Designing a nanobody against an EthD domain-containing protein

The target was a bacterial EthD domain-containing protein, or possibly one domain of it: MIKLTFCLRRLPHLTREEFQTYWRETHAPLVAKHAEVLGILRYVQNHTAYDEMNAGMQASRGGPPSYDGVAELWFESEEAMAANTSEAAAKAGRELLEDEKKFIDLANSPLWFGDEFEVVK

The starting design was a 118-residue nanobody: QVQLVESGGGLVQAGGSLRLSCAASGFTDDDDAMAWFRRAPGKEREFVAAINGDGSKTFYTDSVKGRFTISRDHAKNTVSLQMNSLRPEDTAVYYCATFLDWQFRFYWGQGTRVTVSA

The two are predicted to dock like this:
Amino acid sequence: MIKLTFCLRRLPHLTREEFQTYWRETHAPLVAKHAEVLGILRYVQNHTAYDEMNAGMQASRGGPPSYDGVAELWFESEEAMAANTSEAAAKAGRELLEDEKKFIDLANSPLWFGDEFEVVK
Amino acid sequence: QVQLVESGGGLVQAGGSLRLSCAASGFTDDDDAMAWFRRAPGKEREFVAAINGDGSKTFYTDSVKGRFTISRDHAKNTVSLQMNSLRPEDTAVYYCATFLDWQFRFYWGQGTRVTVSA
């Protein structure tokens, strides 16, 4: 399987609570609705929390602020994605991208495909 | 079905200019990202330039920055590539592409040939 990682920053006018509520209650059902046609095998939302621990970890490393959340999505293979060329998949994908624009600061939210290497089970 | 039709290729002397155009049709819309790639003889296809749906963000490979400009016309669902200060190493077949998100792939046109003579 291959994995999409999507690190999310909220739109500047949203609070974290507004972002989390929209993501969990509005966007997540839309992803679930289209999961089969888009070939999504698993979808996990990691909602940023534990702000005191996060501040400590940032301070010890001199690092950037955390993202507001991370979406993780799994697909069968690069080959399966290359074969997924239907108009239904295109419409579903467009609907998801349009919904992302409503709560995600896309210009500052990086995403990428990668392969997992399991070190500790 | 997605269709992309390129035009504007040809033969030009080094230092000259060309403008490429691409019309998109089918189940695309004017909010899809559009891009130009090129394939030089004996090389793999490489990224040249891209523009996002609303035209607010453009991206260029380093070798064309300052010489090439991508733009789009939403009313016609077209993308253009203005190529200035052309060099012999810009000789390639230029492909228009559109990226359909959540399928994570480009759809390609047939290509238009650009030859830059010394």
């Amino acid at each position: 399987m291959i994995k999409l990682t999507f690190c999310l920053r909220r739109l500047p006018h949203l609070t974290r609570e507004e972002f989390q509520t929209y993501w969990r209650e509005t966007h997540a059902p839309l992803v679930a609705k289209h999961a089969e046609v888009l070939g999504i095998l698993r979808y996990v939302q990691n909602h940023t929390a534990y702000d005191e621990m996060n501040a400590g970890m940032q301070a010890s490393r001199g690092g950037p602020p955390s993202y507001d959340g991370v979406a993780e999505l799994w697909f069968e293979s690069e080959e399966a994605m290359a074969a997924n060329t239907s108009e239904a998949a295109a419409k579903a994908g467009r609907e998801l991208l349009e919904d992302e624009k409503k709560f995600i600061d896309l210009a500052n939210s990086p995403l990428w495909f990668g392969d997992e290497f399991e070190v500790v089970k | 079905q997605v269709q992309l039709v390129e035009s504007g290729g040809g033969l030009v002397q080094a230092g000259g200019s060309l403008r490429l155009s691409c019309a998109a049709s089918g189940f695309t819309d004017d909010d899809d990202a559009m891009a130009w790639f090129r394939r030089a003889p004996g090389k793999e296809r490489e990224f040249v330039a891209a523009i996002n749906g609303d035209g607010s963000k453009t991206f260029y490979t380093d070798s064309v920055k300052g010489r090439f400009t991508i733009s789009r016309d939403h009313a016609k669902n077209t993308v253009s590539l203005q190529m200035n200060s052309l060099r012999p190493e810009d000789t390639a077949v230029y492909y228009c592409a559109t990226f359909l998100d959540w399928q994570f792939r480009f759809y390609w046109g047939q290509g238009t040939r650009v030859t830059v003579s010394a």

All structures and outcomes described here were computed, and none was measured. Numbering runs sequentially along each chain rather than by an antibody scheme, and residues belong to the binder unless identified as the target's.

The starting design engaged the target through two loops. In CDR3, W102 lay among target L4, L38, L73, G93 and L96 and hydrogen-bonded to target E100, while F104 rested against target strand residues L4, F75 and F113. Q103 hydrogen-bonded to the target backbone at N84 and S86, and R105 did so at A82. In CDR1, F27 leaned on a target helix, and D29 and D32 formed salt bridges with target R94. This design served as the first lead.

1. With D101->I in place, predicted binding was far weaker than for the current lead. D101 had rested against target L97, whereas the variant could not be placed reliably on the target. Isoleucine might seem a natural partner for leucine, but its branching near the backbone may have disturbed the loop just before W102.

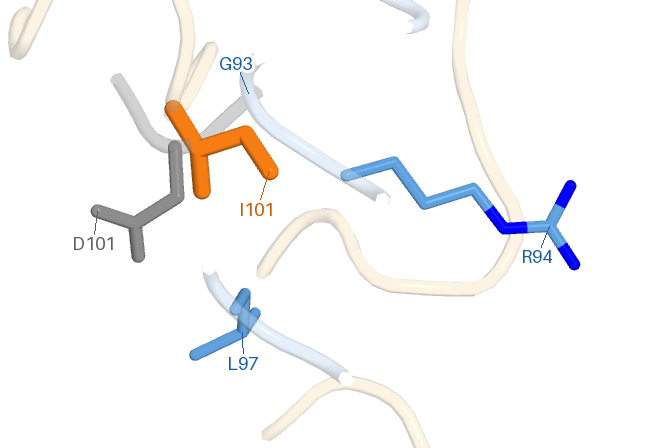
D101->I beside target G93, R94 and L97, with the old side chain gray, the new one orange and target residues blue. Each close-up shows one of several predicted models, with close polar atoms joined by dashes; the discussion ignores those that don't recur across predictions.

2. The Q103->G variant showed reduced binding in the prediction. Glutamine had bonded to the backbone of target N84 and S86 and lain against target A89 and A90; glycine only grazed target M81. R105 picked up a bond to the backbone of target N84, which apparently did not make up for the missing amide side chain.

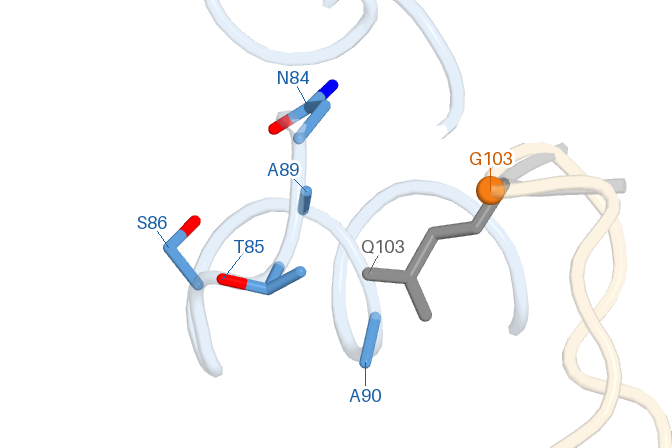
Q103->G with target N84, T85, S86, A89 and A90.

3. Much weaker binding was computed for F104->R. The ring had sat against target L4, F75 and F113, and with arginine no dependable binding arrangement emerged. Such a hydrophobic patch probably offered a buried charge nothing in return for the water it would shed.

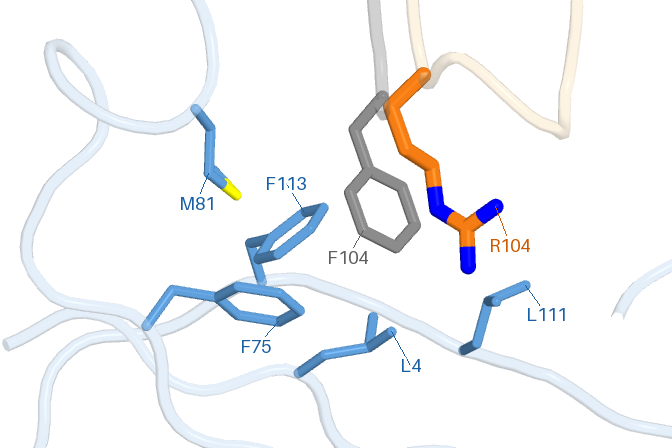
F104->R with target L4, F75, M81 and F113.

4. With T28->D and Q103->I in place, modelled binding was far weaker than for the current lead, and the binder's position became uncertain. T28 had only brushed target R94, while Q103 had made hydrogen bonds that an isoleucine side chain cannot. That made Q103->I the likelier cause, although the edits were not separated.

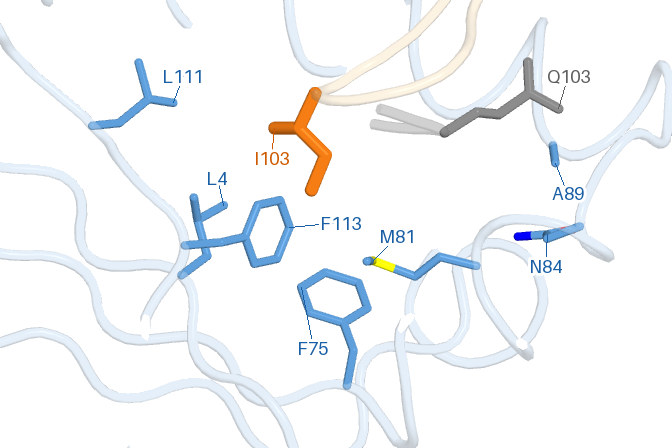
Q103->I, with the variant laid onto the earlier design's pose, shown with target residues including M81, N84 and A89.

5. The variant with F27->N and R105->F showed essentially unchanged predicted binding and was not kept. N27 still touched target E87 but gave up target A90 and the backbone bond to target R94, and the D32 salt bridge went too. F105 stayed against target T85 without bonding to target A82. The contacts did not explain why these losses cost so little.

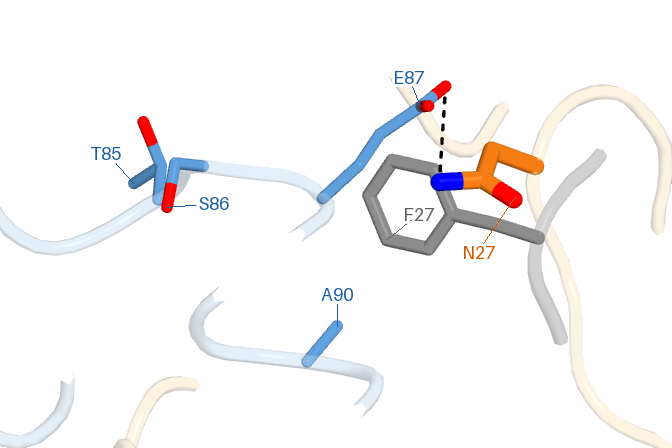
F27->N with target T85, S86, E87 and A90.

6. For F104->L, the computation gave much weaker binding. The contacts with target L4, F75 and F113 gave way to a complex that could not be modelled with confidence. Since leucine, like arginine, fell far short, hydrophobicity alone seemed insufficient, and the patch probably needed the size and flat shape of the ring.

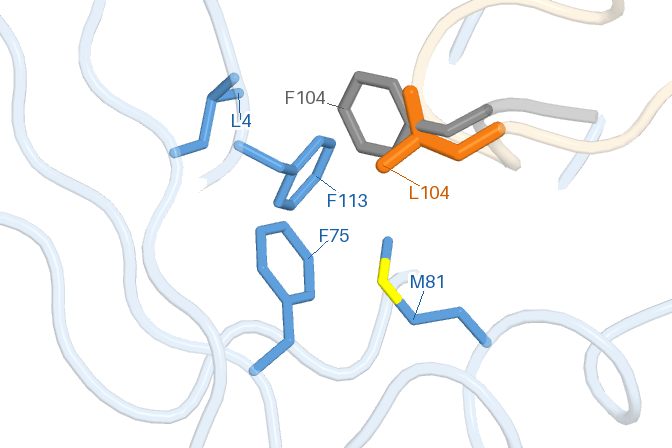
F104->L with target L4, F75, M81 and F113.

7. With L100->F in place, predicted binding was stronger, and this design became the current lead. Leucine had scarcely reached target A90 and R94, whereas phenylalanine settled onto that alanine. A small side chain leaves room on a helix for a ring to lie flat, which plausibly outweighed the loss of the salt bridge between D29 and target R94.

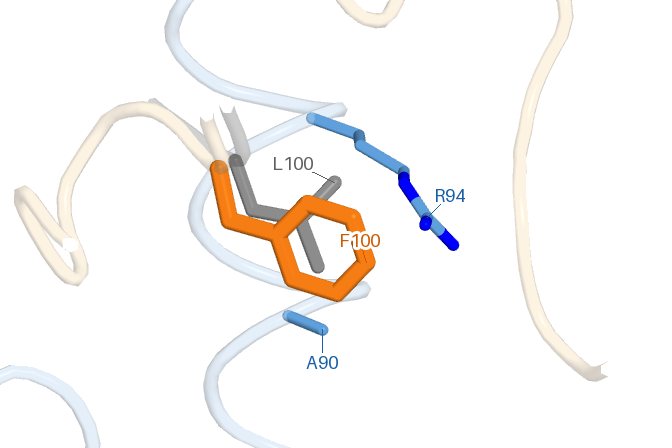
L100->F with target A90 and R94.

8. The variant with F27->Y and Y107->H showed about the same modelled binding, so the current lead stood. Y27 preserved the ring contacts with target E87, A90 and R94 and hydrogen-bonded to the last of these. H107 lost a faint contact with target T85, and R105 lost its bond to target A82, suggesting that neither interaction mattered much.

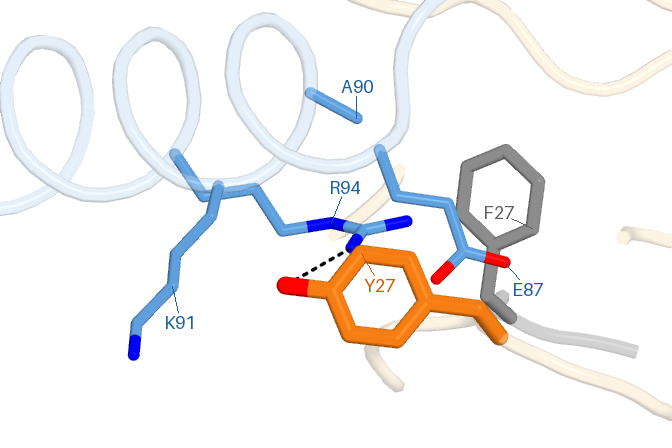
F27->Y with target E87, A90, K91 and R94.

9. Far weaker binding was computed for D29->E with F100->D. D29 had lain against target R94 and F100 against target A90, but the variant found no convincing placement. The first edit only lengthened an acid, while the second exchanged a ring for a charge, chemically the more drastic step.

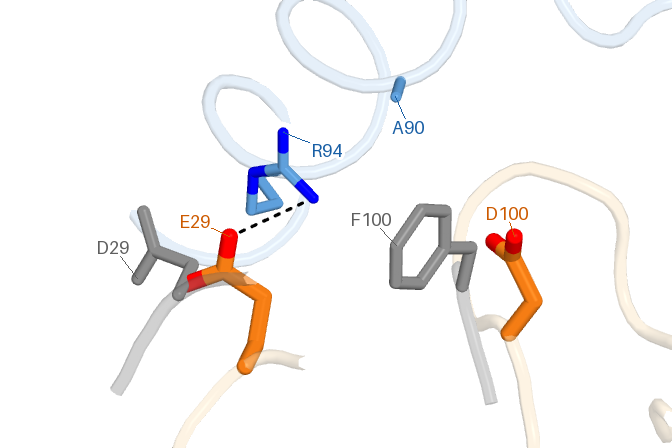
D29->E and F100->D with target A90 and R94.

10. With F100->D alone in place, predicted binding was again far weaker than for the current lead, and again no reliable complex emerged. This edit was therefore enough to account for the previous result. Aspartate probably could not cover the methyl group of target A90, and it added a charge where leucine and phenylalanine had been nonpolar.

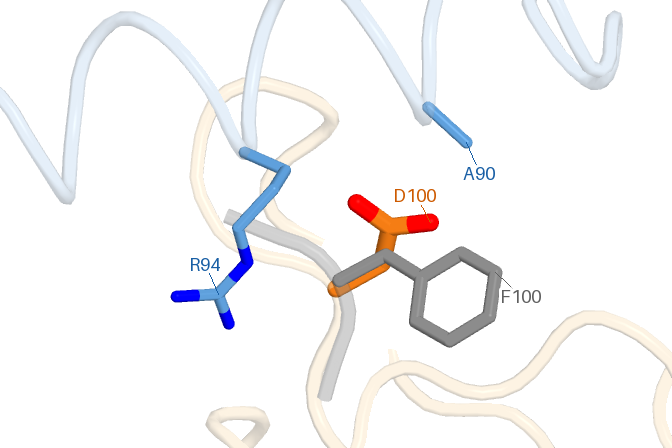
F100->D with target A90 and R94.

11. The variant with D32->F and D101->F showed greatly reduced binding in the prediction. The salt bridge from position 32 to target R94 vanished and the binder shifted. Where D101 had skimmed target G93 and L97, F101 reached target L4 and F113; W102 lost target L4, and F27 left target E87 and A90. The new ring at 101 may have competed for the hydrophobic patch, though either edit could have driven the loss.

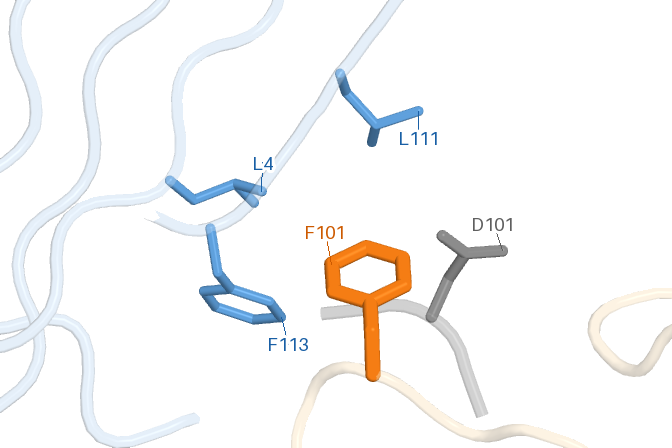
D101->F, with the old binder laid onto the new pose, shown with target L4, L111 and F113.

12. Tighter binding was computed for D29->S with K57->R, and both edits joined the current lead. Serine lay against target R94 as aspartate had, and R57 in CDR2, like lysine before it, hardly met target A107. These unchanged contacts revealed neither the reason for the gain nor which edit supplied it.

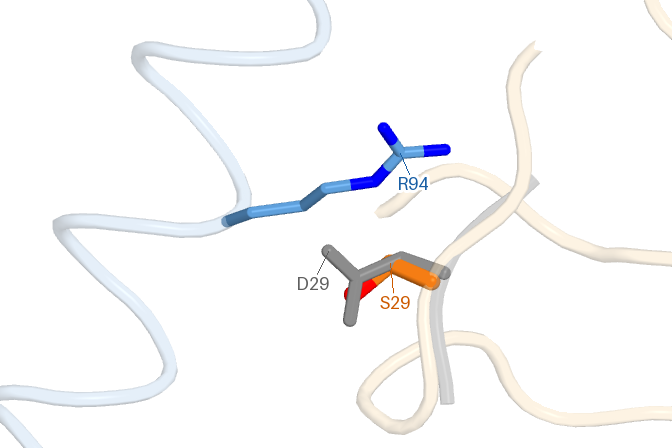
D29->S with target R94.

13. With D31->N in place, predicted binding was about the same as for the current lead, which kept D31. Aspartate had formed a salt bridge with target K101 while sitting near the like charge of target E98. Asparagine gave up the bridge but touched and hydrogen-bonded to that glutamate, so the gains and losses plausibly cancelled.

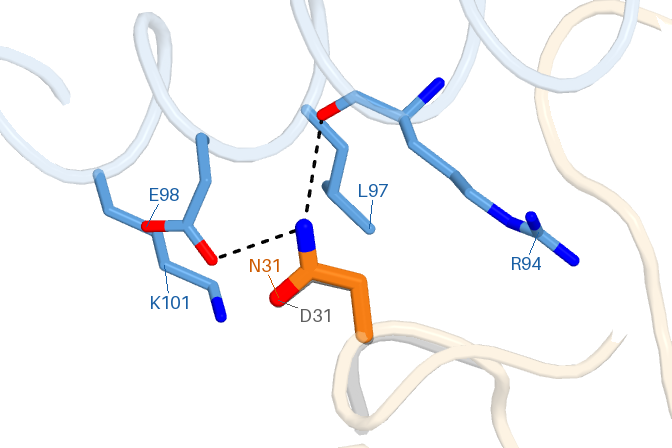
D31->N with target R94, L97, E98 and K101.

14. The variant with R57->G and Y107->L showed reduced modelled binding. Position 57 lost its light touch on target A107, position 107 lost its own on target T85, and R105 no longer bonded to target A82. That bond had gone before without evident cost, so the contacts explained little. Glycine may have loosened CDR2, but its effect was not isolated.

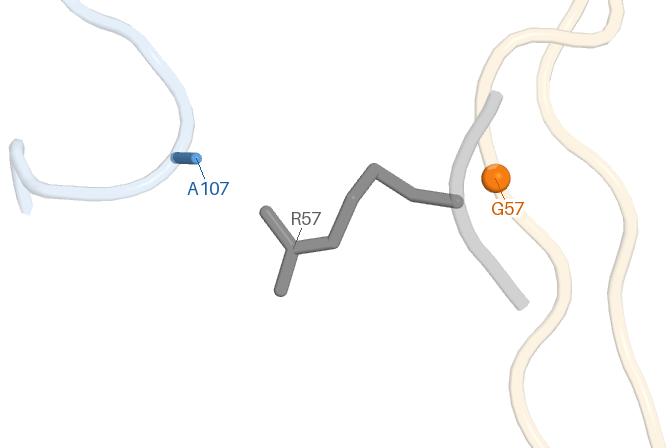
R57->G with target A107.

15. For D101->P with Y107->D, the computation gave tighter binding, and this design became the current lead. Proline pressed on target L97, which aspartate had only skimmed in the preceding lead. D107 made no lasting contact, W102 lost target F75, and R105 lost its bond to target A82. Compact, rigid proline may have steadied a loop shape that isoleucine and phenylalanine upset, although the credit belonged to the pair of edits.

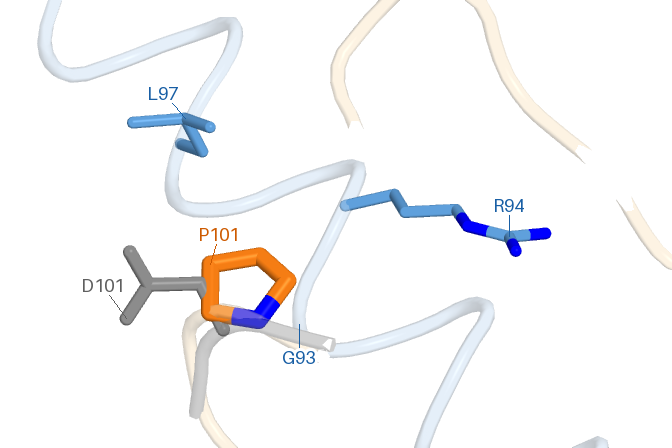
D101->P with target G93, R94 and L97.

16. With F100->V and Q103->D in place, predicted binding was far weaker than for the current lead. Valine still met target A90, but D103 lost the backbone bonds to target N84 and S86 and merely brushed that region. Aspartate is shorter than glutamine and has no side-chain hydrogen-bond donor, a plausible cause, though the smaller valine may have contributed. New contacts from D31 and P101 to target R94 did not compensate.

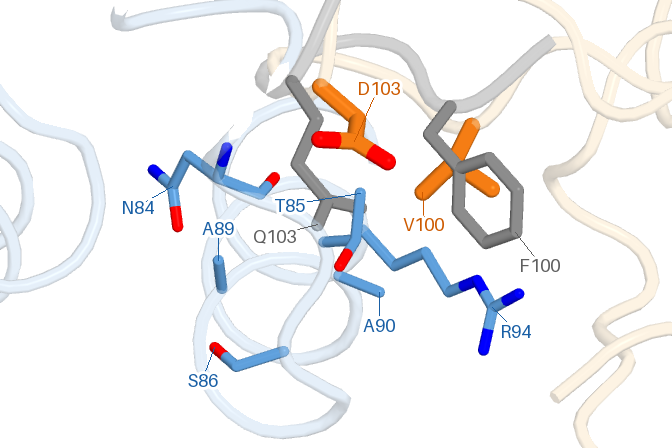
Q103->D and F100->V with target N84, S86, A89, A90 and R94.

17. The F99->L variant showed sharply reduced binding in the prediction. Neither side chain held a steady contact with the target, yet F104 lost target L4, while D31 gained target E98 and P101 gained target G93. The effect was presumably indirect, with the F99 ring supporting the shape of CDR3 from within the binder.

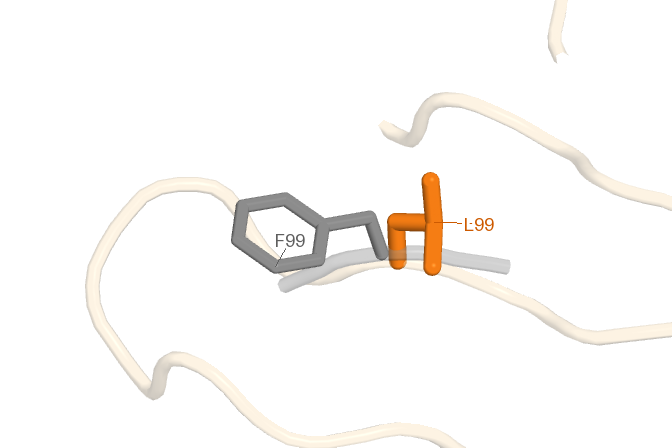
F99->L, with no target residue close enough to be drawn.

18. Essentially unaltered binding was computed for R105->P, and the edit was not carried forward. Proline gave up the contact with target T85, and the Q1 backbone bond to target E87 and the D31 salt bridge also went. Added packing, by P101 on target G93 and R94 and by W102 on target F75, may have balanced the losses.

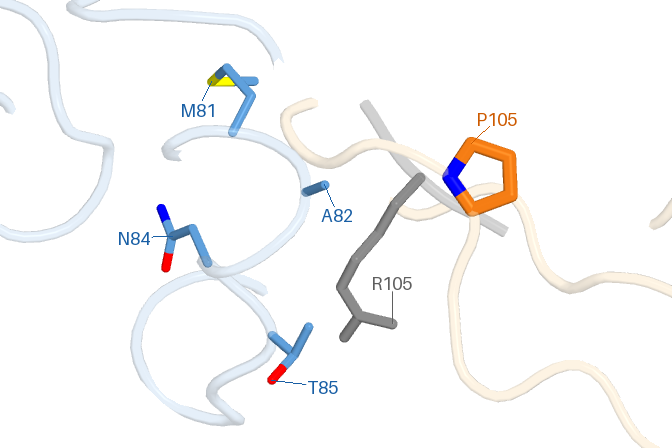
R105->P with target M81, A82, N84 and T85.

19. With F100->R and R105->P in place, modelled binding was far weaker than for the current lead. R100 still touched target A90 and P105 met target A82, but F27 lost target A90 and its backbone bond to target R94, and Q1 again lost its bond. Because R105->P alone had been tolerated, the result pointed to the arginine, perhaps repelled by nearby target R94.

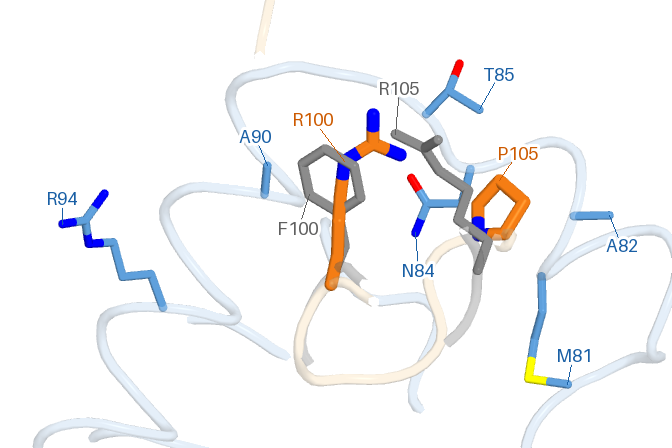
F100->R and R105->P with target A82, T85, A90 and R94.

The best design overall was design 15, which carried D29->S, K57->R, L100->F, D101->P and Y107->D. It was predicted to bind far better than the starting design, with a confidently modelled interface.

Its sequence was: QVQLVESGGGLVQAGGSLRLSCAASGFTSDDDAMAWFRRAPGKEREFVAAINGDGSRTFYTDSVKGRFTISRDHAKNTVSLQMNSLRPEDTAVYYCATFFPWQFRFDWGQGTRVTVSA

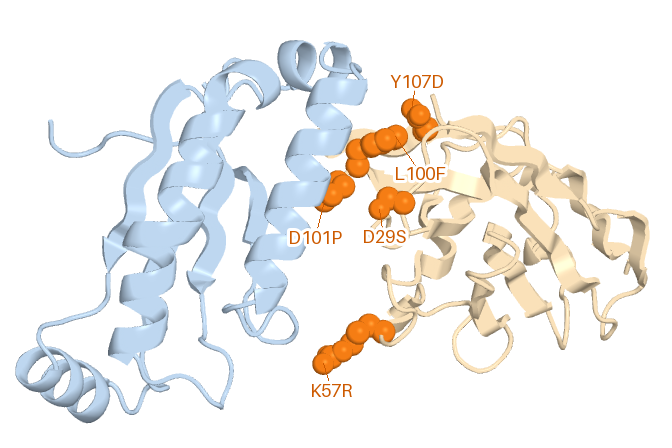
The whole final complex, with the target pale blue, the binder pale orange and side chains that differ from the start as orange spheres.

For this target, the predictions favored a CDR3 that presented large aromatic side chains to a hydrophobic surface. Position 104 called for phenylalanine against target L4, F75, M81 and F113. W102 combined broad packing with a hydrogen bond to target E100, although it was never edited. Position 103 did best with glutamine reaching the target's loop backbone, and position 100 with a ring over target A90. Loop shape appeared to matter as well: F99 was needed despite lacking steady contact, and proline at 101 was favored when paired with D107.

CDR1 supplied supporting contacts around target R94, through a ring at 27, serine at 29 (favored together with R57) and an acid at 32, while positions 27, 31, 105 and 107 tolerated some change. The predictions argued against a charge of either sign at 100, bulky hydrophobic residues at 101, removing the amide at 103, and giving up the ring at 99 or 104, even for leucine.